# Substitutions in a minibinder against a Ruminococcus phage baseplate plug family protein

The target was a phage baseplate plug family protein from Ruminococcus, possibly a single domain of it.

Target sequence: MRSRIEVDKNKMPYQFQIMLGGSIYSMEWQYNSTSRRFTCTLCDAQGMPLVYGEPLIYGNPLFAALSHGEILPPMEIMPLDESGETQEITWENFGETVFLTLDDEGESV

Starting minibinder: DIEIEEIALQPARNSKGDYIALIQIRYKADGKSFGAAKIVPYLRDIDAEVDFSIVHNNKTYDFTLKVLESKEDYIDVELTEGDKVEYFRVKILN

The predicted pose of the binder on its target:
Amino acid sequence: MRSRIEVDKNKMPYQFQIMLGGSIYSMEWQYNSTSRRFTCTLCDAQGMPLVYGEPLIYGNPLFAALSHGEILPPMEIMPLDESGETQEITWENFGETVFLTLDDEGESV
Amino acid sequence: DIEIEEIALQPARNSKGDYIALIQIRYKADGKSFGAAKIVPYLRDIDAEVDFSIVHNNKTYDFTLKVLESKEDYIDVELTEGDKVEYFRVKILN
């Protein structure tokens, strides 16, 4: 079962920190009404940008370009409707049927 | 200076089937609301502890969360930051 990250779309830009493997990462969530996309900017604990404006795309893990070159605890952040009824992210469905989900897919054996 | 407003716990299982959880914190600073989270072991046992940190404006705030009471849909916790102690009812999310 995937965890749901609670992000209030009405308070964007919204800042969220997550501690993974003893490190703190900061994410800023935004909505661009012109492009109709949610985006995330990822920073380290010192505010050093790692990824600028990563778009949330339905069913795609965020930050996939970083995942295999880093020695980090495995983390998959992905926008999903686990019912499968919705297959895109809109302003209207985010936080209603499509949720930002987190899964620890790590191999610990 | 930050003010912890709400703590929630999202249970999950890792790929090995171990019970884990995402602890989620909402805090207020500079008149705005912010979030923080950490993946922890599943916090159900009385006296279980986890540490977490929040960085805000280049200052690190270190906390220890200790389980005082465990029920089906919530845990009661003691949150310690240095000499400051606060108590929260942590909702278990599904």

All structures and binding effects here were computed, not measured.

## Round 1: Phe34→Arg and Ser53→Pro

Bearing Phe34→Arg and Ser53→Pro, the binder was predicted to bind more strongly. On its third strand, Arg34 kept phenylalanine's packing against target Gln15 and added a hydrogen bond to it. On the fourth, Ser53 had only grazed the target, whereas Pro53 packed against the hydrophobic target residues Met19 and Ile24. Either change could have helped, and both entered the working design.

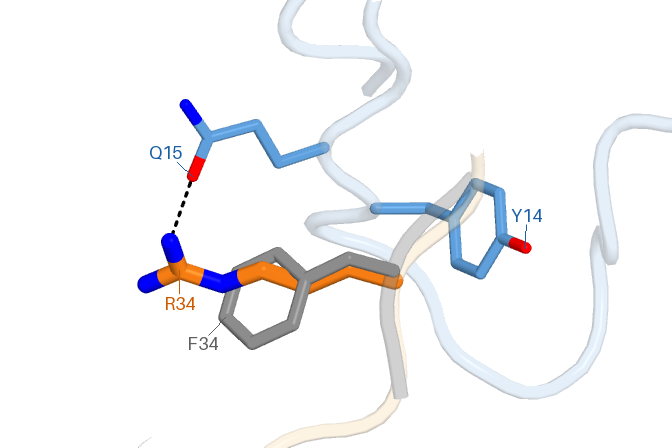
Phe34→Arg beside target Tyr14 and Gln15, with the old side chain gray, the new one orange and target residues blue. Dashes in these pictures mark polar contacts in a single prediction; a bond that most other predictions lack is treated as absent in the text.

## Round 2: Asn14→Met and Arg34→Ile

Introducing Asn14→Met and Arg34→Ile lowered predicted binding sharply. The variant could not be placed reliably on the target. Binder Asn14 had sat loosely by target Asp104 and Glu105, an unpromising spot for a greasy methionine, and isoleucine could not reproduce Arg34's side-chain hydrogen bond to target Gln15. Both substitutions were dropped.

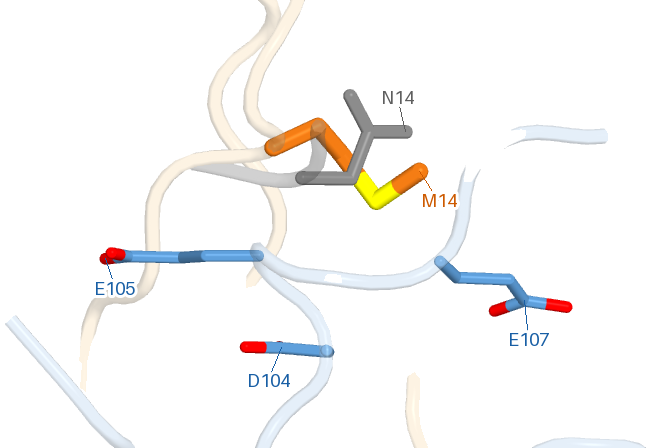
Asn14→Met near target Asp104, Glu105 and Glu107, with the variant overlaid on the earlier design's pose.

## Round 3: Leu22→Ala

Given Leu22→Ala, the model expected improved binding. Leu22, on the binder's second strand, had packed against target Ser3, while alanine only brushed target Arg4. Binder Gln24 lost its packing on target Glu6, but binder Ala12 now met target Ser3, Arg13 formed a backbone hydrogen bond with target Met1, and Ser15 reached target Glu105. Removing bulk probably let the target's N-terminus settle along the first strand. Ala22 was kept.

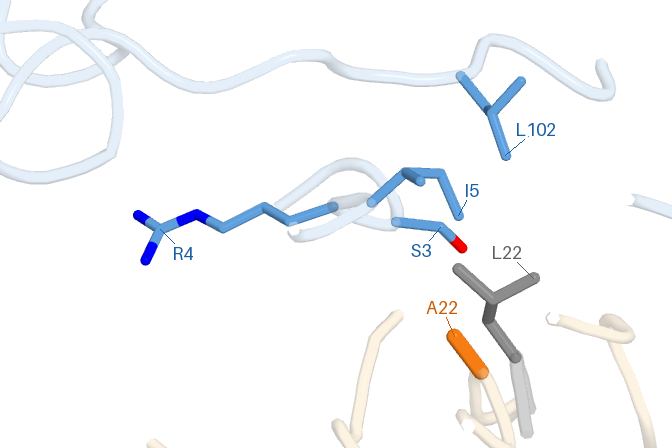
Leu22→Ala among target Ser3, Arg4, Ile5 and Leu102.

## Round 4: Pro53→Lys and Val55→Gln

After Pro53→Lys and Val55→Gln, the tentative prediction was much weaker binding. Lys53 still touched target Ile24 but lost target Met19. Gln55 preserved valine's backbone hydrogen bond to target Gln17 and its packing on target Ala45, and also reached Ile24. Flexible polar side chains may have suited this hydrophobic patch poorly, and neither was retained.

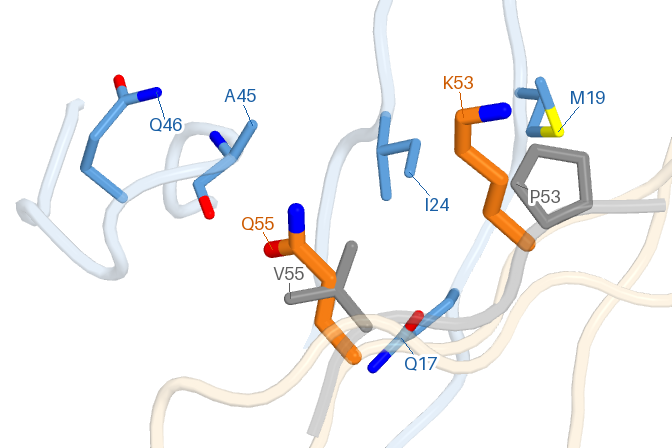
Pro53→Lys and Val55→Gln with target Gln17, Met19, Ile24, Ala45 and Gln46.

## Round 5: Ile39→Leu

Predicted binding after Ile39→Leu was better than that of the working design. Both isomers packed against target Leu102 from the third strand, but leucine, which branches farther from the backbone, also reached target Asp104. Binder Gln10 and Ala12 gained contacts at the target's N-terminus, although Ser15 and Val55 lost some packing. The gain was probably a matter of shape, and Leu39 was carried forward.

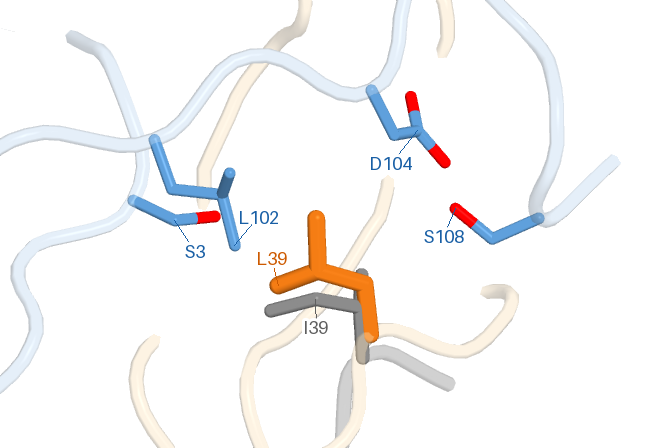
Ile39→Leu near target Ser3, Leu102, Asp104 and Ser108.

## Round 6: Arg13→Asn and Ala36→Tyr

With Arg13→Asn and Ala36→Tyr, the modelled binder bound far less strongly. Asn13 kept the backbone pairing with target Met1 and added a side-chain hydrogen bond, while Tyr36 packed on target Gln17 as alanine had. However, binder Gln10, Asn14 and Ser15 lost hydrogen bonds to target Arg2, Asp104 and Asp103, respectively. Either substitution might have shifted the fit, and both were discarded.

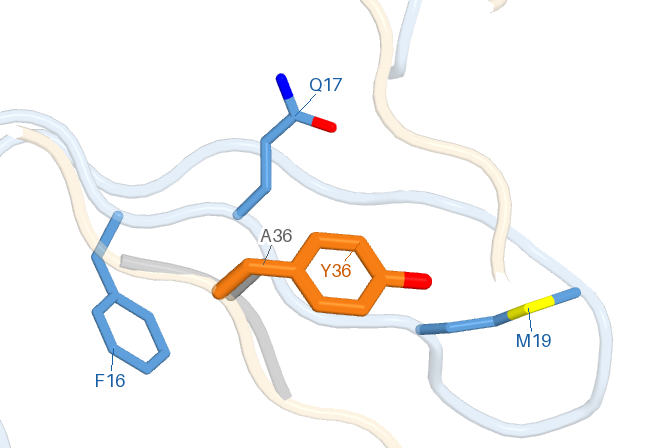
Ala36→Tyr beside target Phe16, Gln17 and Met19.

## Round 7: Asp18→Glu, Leu39→Met and Ile54→Val

Introducing Asp18→Glu, Leu39→Met and Ile54→Val caused a large drop in predicted binding. Glu18 lost aspartate's packing on target Val109, Met39 kept target Leu102 but traded Asp104 for Ser3, and Val54 remained at the fringe of target Gln17. Binder contacts with target Arg2 and Asn14's hydrogen bond to target Asp104 also disappeared. These conservative changes could not be judged separately, and none was kept.

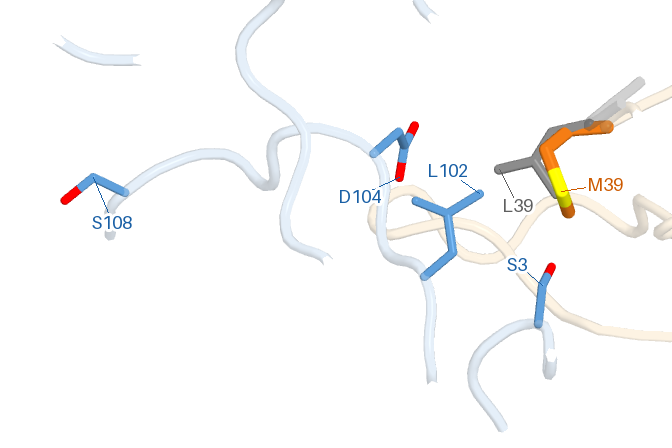
Leu39→Met among target Ser3, Leu102, Asp104 and Ser108.

## Round 8: Arg26→Glu

Given Arg26→Glu, the model expected diminished binding. Arg26, on the second strand, had no stable partner, whereas glutamate formed a salt bridge with target Lys11 and a hydrogen bond to target Tyr14. Elsewhere, binder Gln10 and Ala12 lost contacts with target Arg2, and Ser15 replaced Asn14 in bonding to target Asp104. The attractive charge pair apparently did not pay for that rearrangement, so Arg26 stayed.

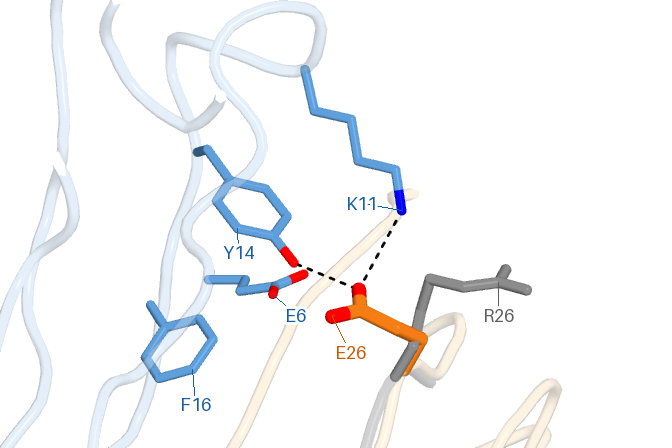
Arg26→Glu with target Glu6, Lys11, Tyr14 and Phe16.

## Round 9: Ser15→Asp and Pro41→Leu

Predicted binding after Ser15→Asp and Pro41→Leu was, tentatively, greatly reduced. No trustworthy bound arrangement emerged for these loop substitutions. Binder Ser15 had hydrogen-bonded to target Asp103, which an aspartate would probably repel. Pro41 had packed on target Ser108 and may also have stiffened its loop. Both original residues were retained.

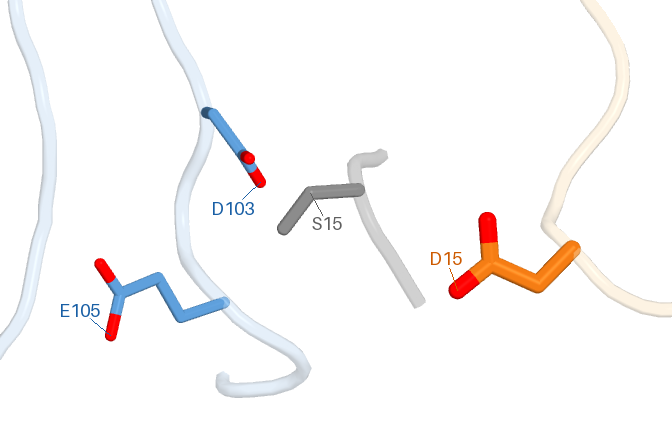
Ser15→Asp near target Asp103 and Glu105, with the variant overlaid on the earlier design's pose.

## Round 10: Gln10→Asn

Computed binding after Gln10→Asn was on par with that of the working design. Glutamine on the first strand had hydrogen-bonded to the backbone of target Arg2 and Arg4. The shorter amide kept Arg4 and bonded to target Ser3 instead of Arg2. Other gains and losses around the N-terminus seemed to cancel, and Gln10 stayed.

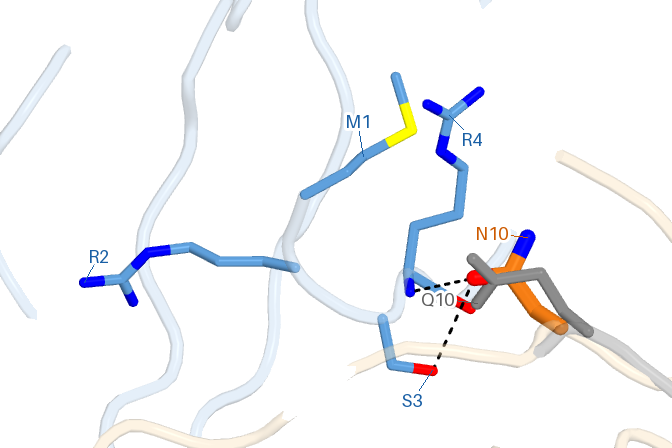
Gln10→Asn beside target Met1, Arg2, Ser3 and Arg4.

## Round 11: Ala12→Gly, Asp18→Gln and Asn58→Gly

Bearing Ala12→Gly, Asp18→Gln and Asn58→Gly, the binder was predicted to bind more strongly. Yet Gly12 gave up packing on target Arg2 and Ser3, Gln18 loosened from target Val109, and Gly58, in a loop, lost a faint contact with target Ala45 and Gln46. Binder Gln10 exchanged its bonds to target Arg2 and Arg4 for one to Ser3, while Gln24 and Leu39 gained packing on target Phe16 and Met75, respectively.

Round 10 had produced similar packing without a benefit, so the contacts did not readily explain the gain. Removing a negative charge near the target's acidic tail may have helped. All three joined the working design.

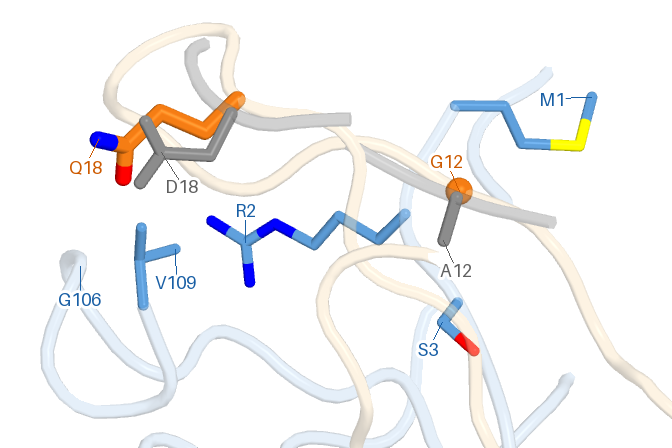
Ala12→Gly and Asp18→Gln with target Met1, Arg2, Ser3, Gly106 and Val109.

## Round 12: Gln10→Asn and Asp45→Lys

Introducing Gln10→Asn and Asp45→Lys left predicted binding about the same. Asn10 kept glutamine's contacts with target Ser3 and Arg4 and added a hydrogen bond to the Arg4 backbone. Binder position 45, in a loop, had no lasting target contact with either charge. Neither substitution was adopted.

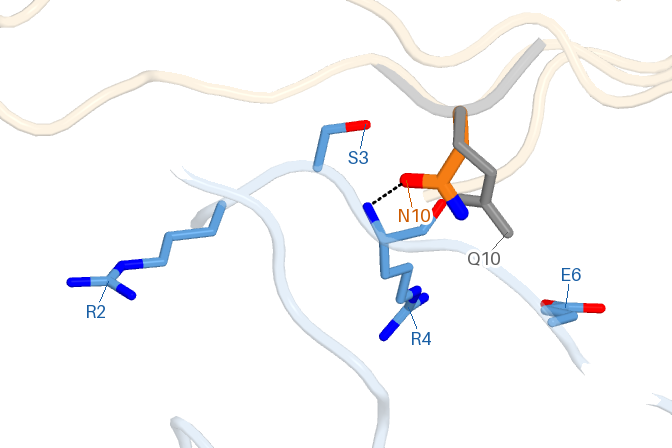
Gln10→Asn near target Arg2, Ser3, Arg4 and Glu6.

## Round 13: Ala22→Val

Given Ala22→Val, the model expected weaker binding. By now, binder Ala22 was making a backbone hydrogen bond to target Ser3. Valine lost it and only skimmed target Ser3, Arg4, Ile5 and Leu102. As with leucine earlier, extra bulk probably obstructed a close approach, so alanine remained.

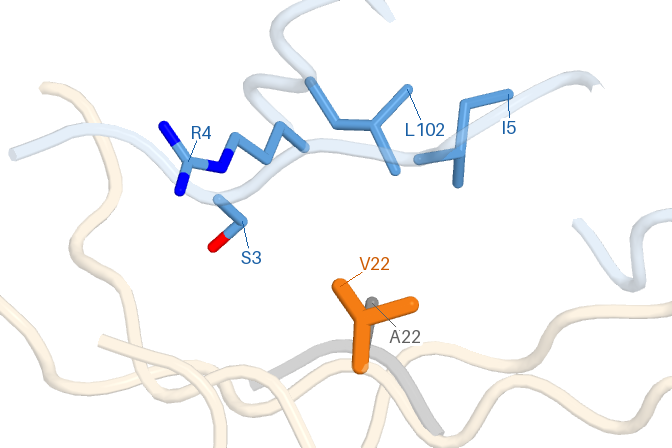
Ala22→Val among target Ser3, Arg4, Ile5 and Leu102.

## Round 14: Gln10→Asn, Arg26→Glu and Asp45→Lys

After Gln10→Asn, Arg26→Glu and Asp45→Lys, the tentative prediction was essentially unchanged binding. Asn10 and Lys45 behaved as in round 12. Glu26 again paired with target Lys11, but binder Gly35 lost its backbone hydrogen bond to target Tyr14. The salt bridge again brought no apparent net benefit, and the working design stood.

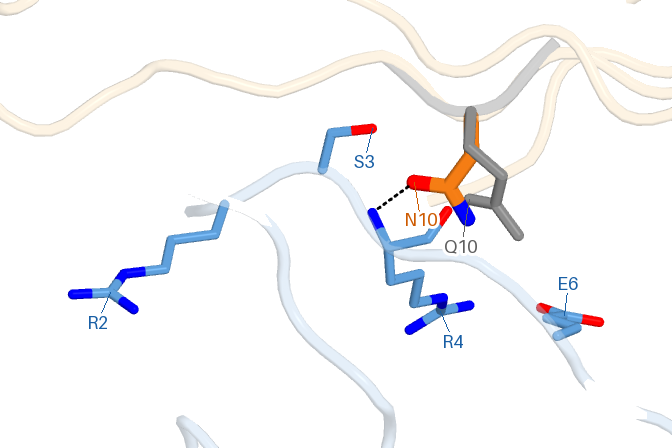
Gln10→Asn alongside target Arg2, Ser3, Arg4 and Glu6.

## Round 15: Pro53→Gly

Predicted binding after Pro53→Gly was far worse than that of the working design. Without a side chain, Gly53 scarcely reached target Met19 and Ile24, where proline had packed. This single substitution showed the position's importance, probably through both nonpolar contact and backbone rigidity. Pro53 was retained.

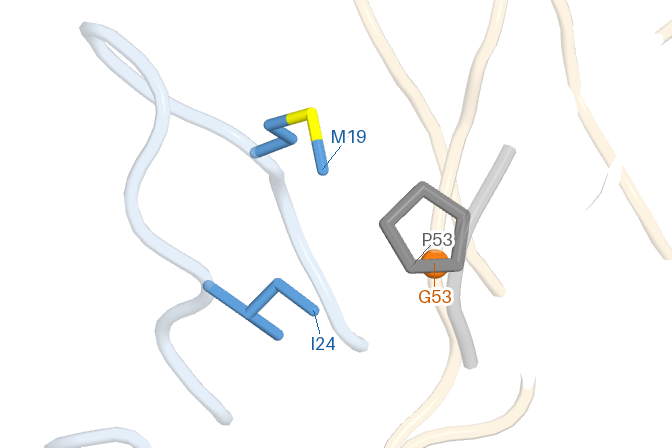
Pro53→Gly beside target Met19 and Ile24.

## Round 16: Arg13→Glu, Pro53→Ala and Leu93→Tyr

With Arg13→Glu, Pro53→Ala and Leu93→Tyr, the modelled binder bound much less strongly. Glu13 preserved the backbone bond to target Met1, and Tyr93, on the last strand, lost only a glancing contact with target Glu6. Ala53, like glycine, failed to pack on target Met19 and Ile24, making it a plausible but unproven cause. All three were dropped.

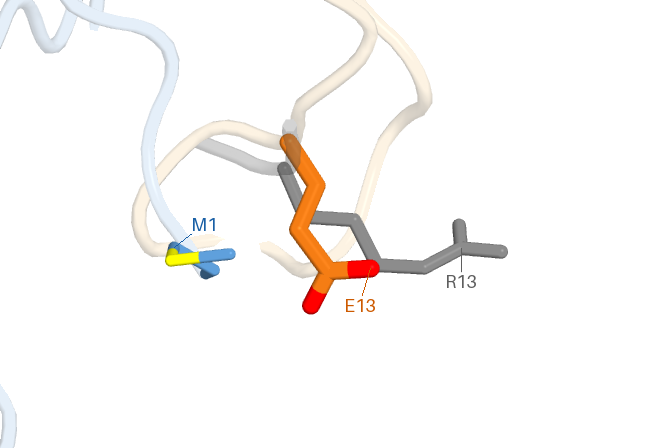
Arg13→Glu next to target Met1.

## Round 17: Ile54→Ala

Introducing Ile54→Ala lowered predicted binding steeply. The variant had no dependable placement on the target, although Ile54 had only grazed target Gln17. Direct contact could hardly explain this; isoleucine perhaps supported the binder's fold between the interface residues Pro53 and Val55. It was kept.

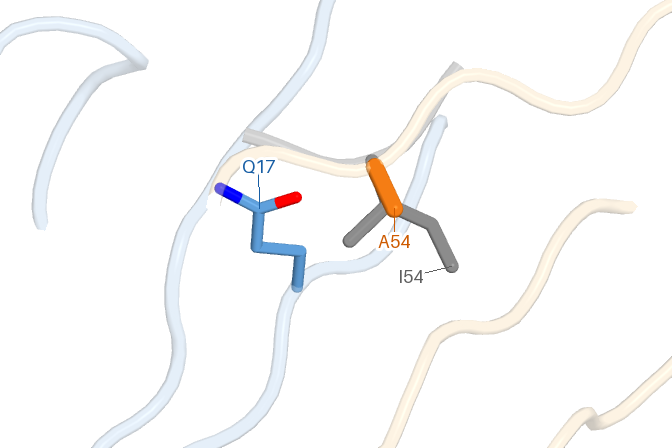
Ile54→Ala near target Gln17.

## What this target wants from a binder

The best design came from round 11 and carried Ala12→Gly, Asp18→Gln, Leu22→Ala, Phe34→Arg, Ile39→Leu, Ser53→Pro and Asn58→Gly. It had a confidently modelled interface and was predicted to bind far better than the starting design.

Final sequence: DIEIEEIALQPGRNSKGQYIAAIQIRYKADGKSRGAAKLVPYLRDIDAEVDFPIVHNGKTYDFTLKVLESKEDYIDVELTEGDKVEYFRVKILN

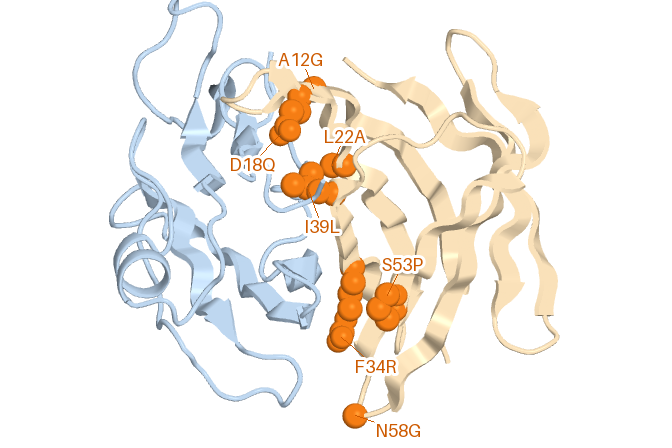
The whole final complex, with the target pale blue, the binder pale orange and side chains that differ from the start as orange spheres.

The predictions favored a binder whose Gly35 and Ala37 paired backbone to backbone with the target strand from Gln15 to Met19. Alongside, they favored compact, nonpolar Pro53 against target Met19 and Ile24, and Leu39 against target Met75, Leu102 and Asp104. Arg34 offered packing and a hydrogen bond to target Gln15, though its contribution was never isolated.

At the target's N-terminus, the predictions favored a small residue at binder position 22, accepted either amide at 10, and preserved the backbone bond from Arg13 to target Met1. The neutral hydrogen-bond donors Asn14 and Ser15 of the binder suited target Asp104 and Asp103.

They argued against bulk at binder position 22 and against stripping back Pro53 or Ile54. Less certainly, since these changes came with others, they discouraged a hydrophobic residue at 14 or an acid at 15. A salt bridge from binder position 26 to target Lys11 brought no predicted gain.